The starting design is an 86-residue helical minibinder set against a putative transcriptional regulator from Actinomycetes, shown as a sequence that may be one domain of the protein. Every structure and every effect on binding described here is predicted by computation, and none is measured.

Target: MAASPAKIFEALGDPIRRHLLELLAAGEQPAGALVAAVQQHAAISQPGVSQHLKTLRDAGLVTVRAEGTRRLYALDPTGLDTARTWLTTLLDPLHPFTQPLDALATEVARGKRTRRTRSDSETTARGA

Starting design: DEEYAEFYNEYFDLILAAFIAYLDKKAEEEGESFDEEFEGMTEEEREELIDQRYEEFLSEYKDEFEELLETRDEEKMIEFFDKLME

This is the structural model for those sequences.
């Protein structure tokens, strides 16, 4: 289930939260390691980093799992993919019409004629 | 103190997770999500509020944390979190 693009981009709008995501690109990490890494470069409290991790989780950009007393964070591709797809829609204003669509009968309908896969994003319903 | 620092480092993840649960409860009491509470704040105002909430969290659970620090019982630490997540 994807979070809304607005919530995702709001979460991405903070440099500390972007730094956290970059750290997690290297792999799953415990919360304490993330806090230590961020504090090397930013004046932020431990609970401040914890709040940023919560914001990322609530936006669908990271997951957290328990392992004993550890809390391990990882990137959540669902939220990241939602952001990427939304940006792709902006760069390709005809995106809703690139489905296998312009078969001869309707030229813009979702075509089933082999040529391509339909990767219609979730946003064609109403944009947004 | 050396013993408290070692314990804090060992259970650091759980303490931060407990704080997140505390923030969720405070937001619920106010009828809004935690993130909505911070809308319109500058970075400095947000850090001040977070620091205030953290001090309230530590104060509210002071006795429990002191007990957990003394016993160093992993099962009791997990029970504490389960209660917070209820």
């Amino acid at each position: 289930m994807a979070a809304s693009p607005a919530k995702i981009f709001e979460a991405l709008g903070d440099p500390i939260r972007r730094h956290l995501l970059e750290l997690l690109a290297a792999g799953e990490q415990p919360a304490g390691a993330l806090v230590a890494a961020v504090q090397q470069h930013a004046a932020i409290s431990q609970p401040g980093v914890s709040q940023h991790l919560k914001t990322l989780r609530d936006a669908g950009l990271v997951t957290v799992r328990a392992e004993g007393t550890r809390r391990l964070y990882a990137l959540d591709p669902t939220g990241l993919d939602t952001a990427r797809t939304w940006l792709t829609t902006l760069l390709d204003p005809l995106h809703p019409f690139t489905q296998p669509l312009d078969a001869l009968a309707t030229e813009v309908a979702r075509g089933k004629r082999t040529r391509r896969t339909r990767s219609d994003s979730e946003t064609t319903a109403r944009g947004a | 103190d050396e013993e408290y620092a070692e314990f804090y480092n060992e259970y650091f993840d759980l303490i931060l997770a407990a704080f997140i649960a505390y923030l969720d409860k405070k937001a619920e009491e106010e009828g809004e999500s935690f993130d909505e509470e911070f809308e319109g704040m500058t970075e400095e105002e947000r850090e001040e509020l977070i620091d205030q909430r953290y001090e309230e969290f530590l104060s509210e659970y002071k006795d429990e944390f002191e007990e957990l620090l003394e016993t160093r019982d992993e099962e009791k630490m997990i029970e504490f979190f389960d209660k917070l997540m209820e």

The binder's first helix supplies much of the interface. Its F12 rests on target G32, V35 and Q46, its D13 sits beside target R70 and R71, and its L16, F19 and I20 follow the target helix running from Q46 to K54. The second and third helices add contacts around target P47 and Q51, and the fourth touches target T69. Each variant is made from the baseline, the best design so far, and compared with it.

What does D13H do in the binder's first helix?

It is predicted to bind far worse. D13 lies against target A31, R70 and R71 and hydrogen-bonds to the backbone of G32 and R71, whereas the histidine variant has no reliable placement. A small, negative side chain probably suits this arginine-flanked spot better than a bulkier, mostly neutral ring.

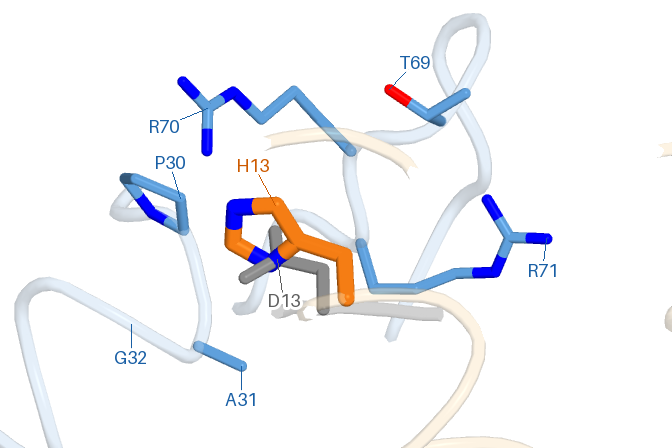
D13H, overlaid on the baseline pose near target A31, G32, R70 and R71, with the old side chain gray, the new one orange and target residues blue. Here and below, any dashes link polar atoms that lie close in one sampled model; the discussion ignores those that don't recur across predictions.

How does E43Y, in the third helix, fare?

Predicted binding is about the same. The substitution removes a negative charge near target D14, and the tyrosine hydrogen-bonds to the backbone of target A43. Binder D24, however, now lies near the similarly charged target D58, which may offset any benefit.

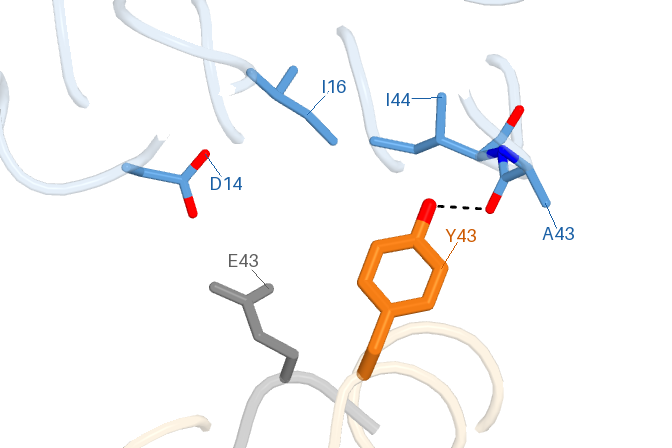
E43Y with target D14, I16, A43 and I44.

What follows from M85E, near the end of the fourth helix?

This is a predicted gain, and it becomes the baseline. M85 has no lasting contact, while the glutamate forms a salt bridge with target R71, the likely source of the gain. Elsewhere, binder L23 meets target K54, binder L16 loses a backbone hydrogen bond to target S50, and binder D24 nears target D58.

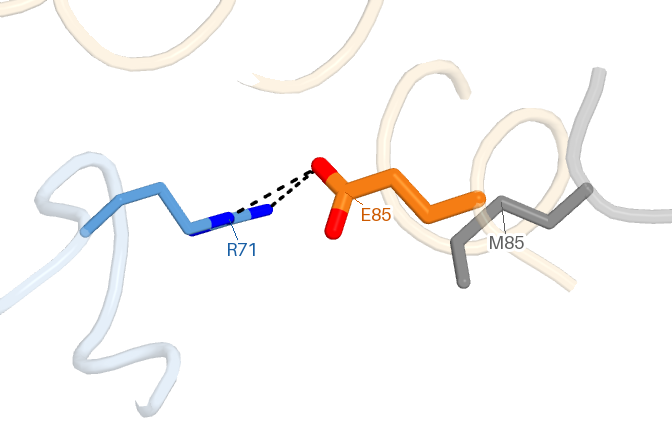
M85E with target R71.

What happens with F12Y/D13N/F19L, all in the first helix?

The result is a large predicted loss. Y12 gives up the phenylalanine's contacts. N13 hydrogen-bonds to the backbone of target A31 and G32 but no longer engages R70 or R71, and L19 keeps the contacts with target P47 and S50. Positions 12 and 13 are the likelier causes, though their effects cannot be separated.

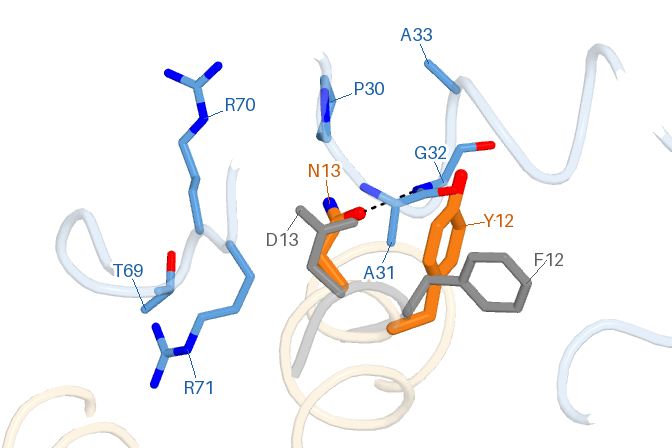
D13N and F12Y with target A31, G32, R70 and R71.

Does E10D, in the first helix, change anything?

Predicted binding hardly moves. Binder E10 has no persistent contact, and the shorter aspartate touches target T69 with the same charge, apparently adding little.

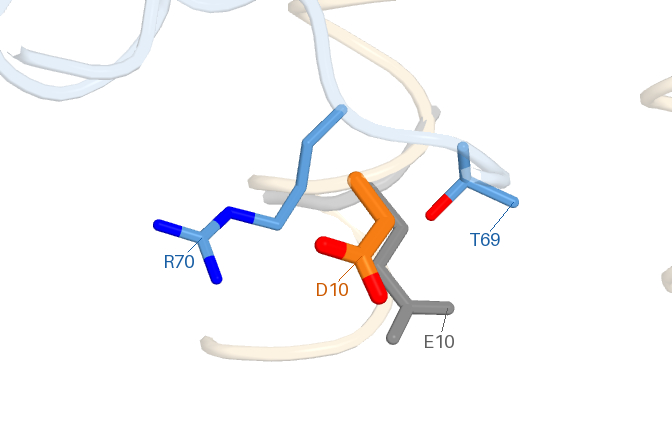
E10D with target T69 and R70.

How does D13V/Y54L/E74L compare?

It is predicted to bind far worse. The binder adopts a different pose: V13 lies on target L21, L75 and L80, binder L54 moves from target P47 to L91, and L74 moves from target T69 to A25. Valine cannot make the aspartate's side-chain hydrogen bonds, which may contribute, but any of the three substitutions could be involved.

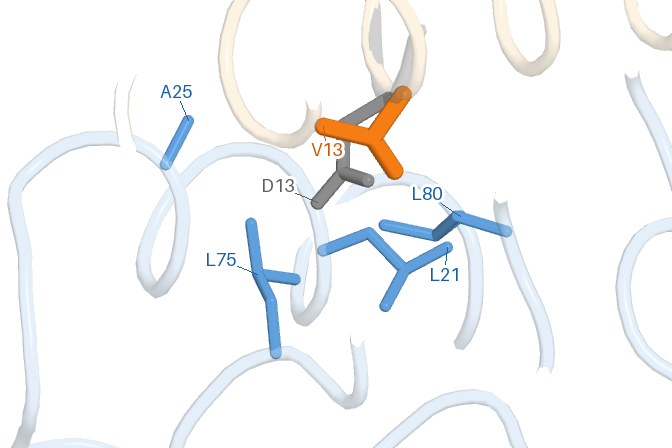
D13V, with the old binder overlaid on the new pose, and target L21, A25, L75 and L80.

What does Y54D do in the third helix?

The variant is predicted to bind better and becomes the baseline, with M85E retained. Both side chains touch target P47, so the local contact does not explain the gain. It may come from small adjustments elsewhere, as binder L16 reaches target L53 and binder D35 forms a salt bridge with target K54.

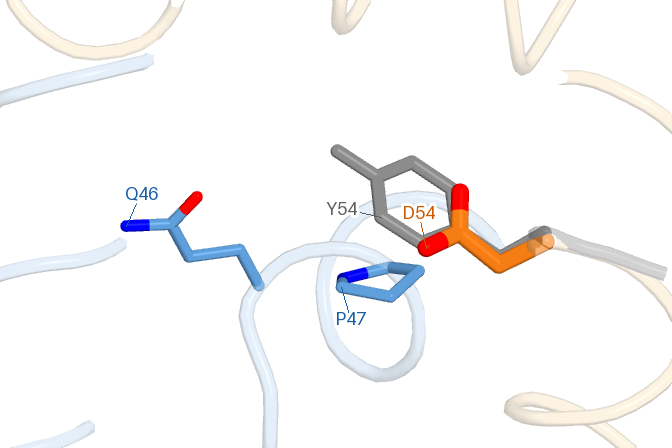
Y54D with target Q46 and P47.

What comes of I20F/F38Y/E85S?

A large predicted loss follows, with no dependable pose. In the baseline, I20 rests on target S50 and K54, F38 on target Q51 and H52, and E85 pairs with target R71. Serine removes that charge pair and the two larger side chains may crowd the target helix, but their shares are unknown.

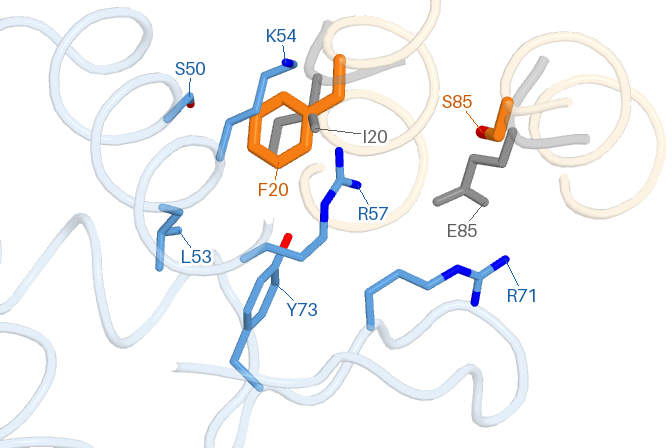
I20F and E85S with target S50, K54, R57 and R71.

How does I20L/E39N/E85F fare?

It too is predicted to bind far worse, and its placement is uncertain. Leucine reshapes the contact with target S50 and K54. The other substitutions remove acids that pair with target R17 and R71, although binder E39 also lies near the negative target E10. Losing these salt bridges is a plausible cause, but the leucine cannot be cleared.

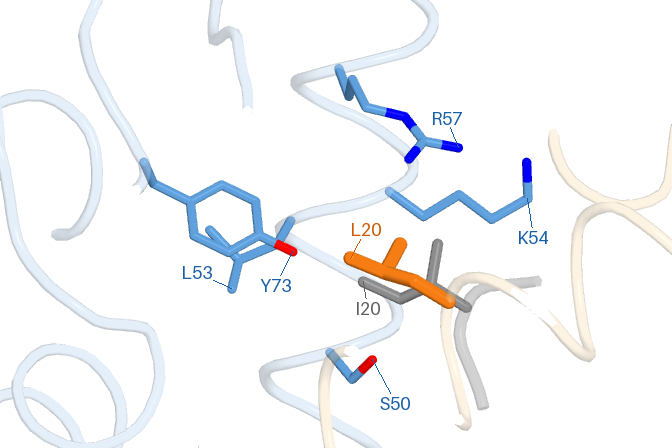
I20L with target S50, L53, K54, R57 and Y73.

What is the effect of F19T alone?

The predicted loss is large. F19 covers target P47 and S50, and with threonine no convincing pose emerges. An aromatic ring packs well against proline, and a short, polar side chain probably cannot replace that surface.

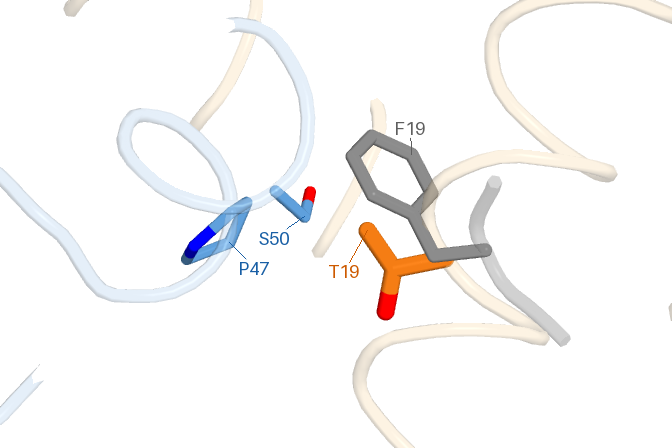
F19T with target P47 and S50.

What happens with L14N/F19N/L23G, along the first helix?

This variant is predicted to bind worse. N14 keeps the leucine's contact with target T69 and adds a hydrogen bond to the G68 backbone. But N19 leaves target P47 and only grazes S50, G23 loses target Q51 and K54, and binder D35 no longer pairs with target K54. Reduced packing is a reasonable explanation, though the contacts do not show why the loss is milder than with F19T.

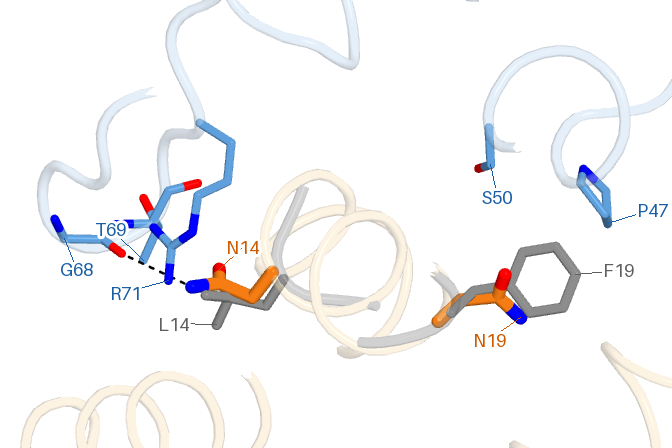
L14N and F19N with target P47, S50, G68 and T69.

Does F12H make a difference?

There is essentially no predicted change. Histidine keeps the contact with target G32 but drops V35 and Q46, which binder L16 picks up as it leaves target L53. The neighbouring leucine may be compensating for the smaller ring.

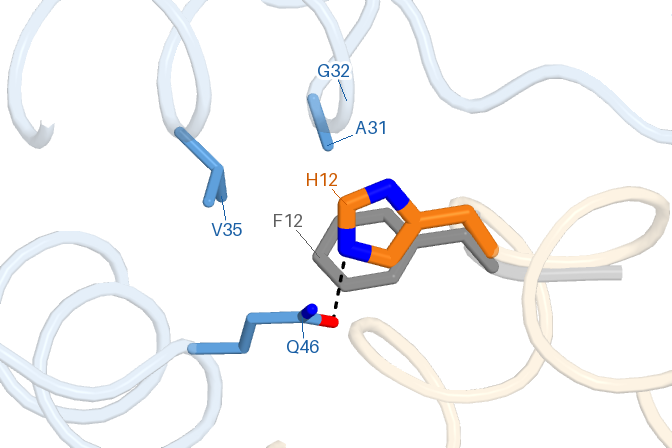
F12H with target A31, G32, V35 and Q46.

What does L16Y do, one helical turn further along?

It brings a large predicted loss. Leucine touches target A31 and L53, while tyrosine lies on Q46, P47 and S50 instead, and binder E47 loses its hydrogen bonds to target S45. The ring may be too large for the space the leucine fills.

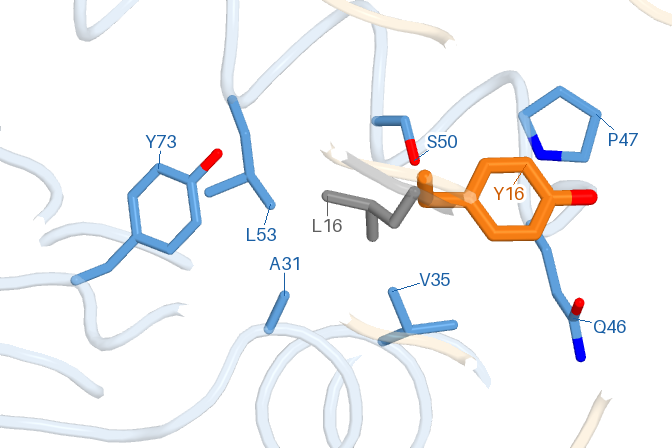
L16Y with target A31, Q46, P47, S50 and L53.

How does L16I/E43A/E47D compare?

It is predicted to bind better, and all three substitutions join the baseline. I16 keeps target A31 and exchanges L53 for Q46. Position 43 has no stable contact before or after, D47 gives up the glutamate's contacts with target I44 and S45, and binder D24 loses a salt bridge to target K54. Isoleucine may fit better, but the contacts do not explain the gain or single out its source.

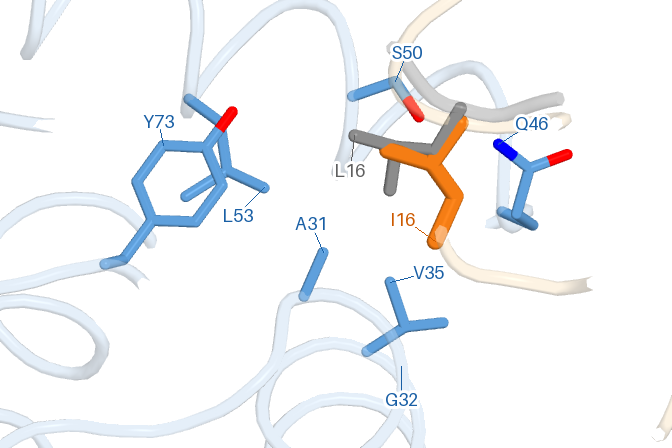
L16I with target A31, G32, V35, Q46 and L53.

What follows from I50A/I78A/K83G?

Predicted binding is far worse, and the binder has no well-defined position. I50 covers target P47, G48 and Q51, I78 touches target T69, and K83 has no regular contact. The alanines remove nonpolar surface and glycine may loosen the fourth helix, so several causes are possible.

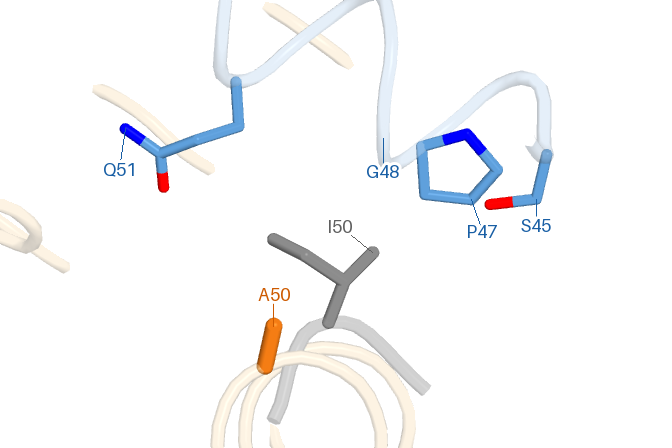
I50A, overlaid on the baseline pose, with target S45, P47, G48 and Q51.

What is the effect of D35K, in the second helix?

The variant is predicted to bind far worse. D35 forms a salt bridge with target K54, though it also lies near target D58, and lysine holds no contact at all. The pose shifts, separating binder Y11 from target T69 and costing binder D13 its A31 contact and its hydrogen bond to R71. Attraction to target K54 seems to matter more than repulsion from D58.

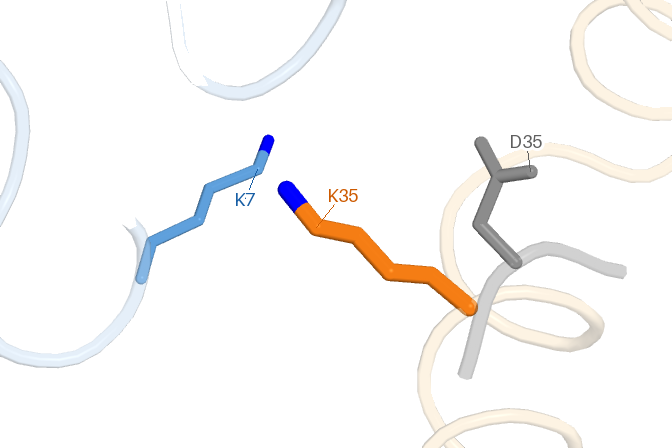
D35K, with the old binder overlaid on the new pose, and target K7.

How does R46Q, in the third helix, fare?

Predicted binding stays about level. Binder R46 pairs with target D14 but also lies near the positive target R17, so removing both interactions may roughly cancel out. Elsewhere, binder Y11 and D13 lose some packing, while binder E10, D24 and D51 gain contacts.

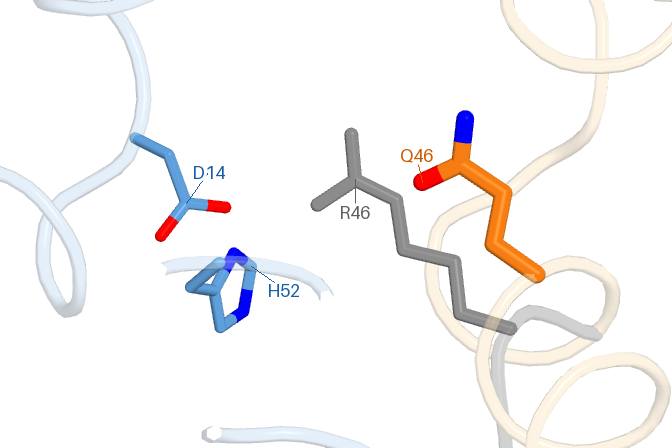
R46Q with target D14 and H52.

The best design overall carries L16I/E43A/E47D/Y54D/M85E. It is predicted to bind far better than the starting design, with a confidently modelled interface.

Final design: DEEYAEFYNEYFDLIIAAFIAYLDKKAEEEGESFDEEFEGMTAEERDELIDQRDEEFLSEYKDEFEELLETRDEEKMIEFFDKLEE

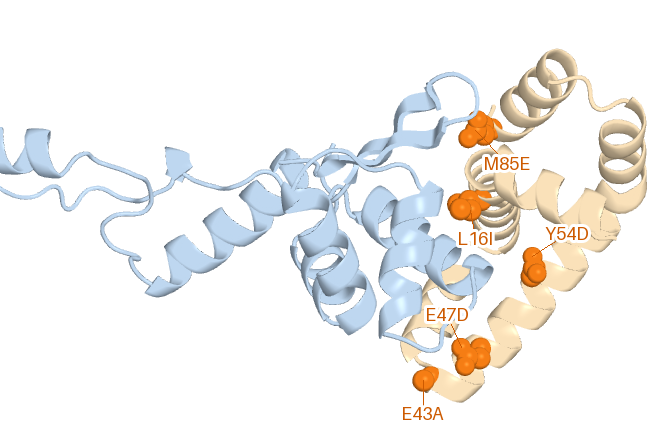
The final complex, with the target pale blue, the binder pale orange and side chains that differ from the start as orange spheres.

The predictions favor a binder that puts acids beside the target's basic residues and nonpolar side chains along its Q46 to K54 helix. The acids that appear to matter are binder D13 beside target R70 and R71, binder E85 at R71, and binder D35 at target K54. For packing, the predictions favor a compact aliphatic residue at binder position 16 and phenylalanine at 19, over target P47. Binder I20, L23, F38 and I50 also line the interface, though they are changed only in combination. Binder position 54 does better with aspartate than tyrosine, position 12 accepts phenylalanine or histidine, and positions 10, 43 and 46 tolerate the substitutions tried. The changes to avoid, by these predictions, are replacing D13, reversing the charge at 35, putting a large ring at 16 and putting a small polar residue at 19.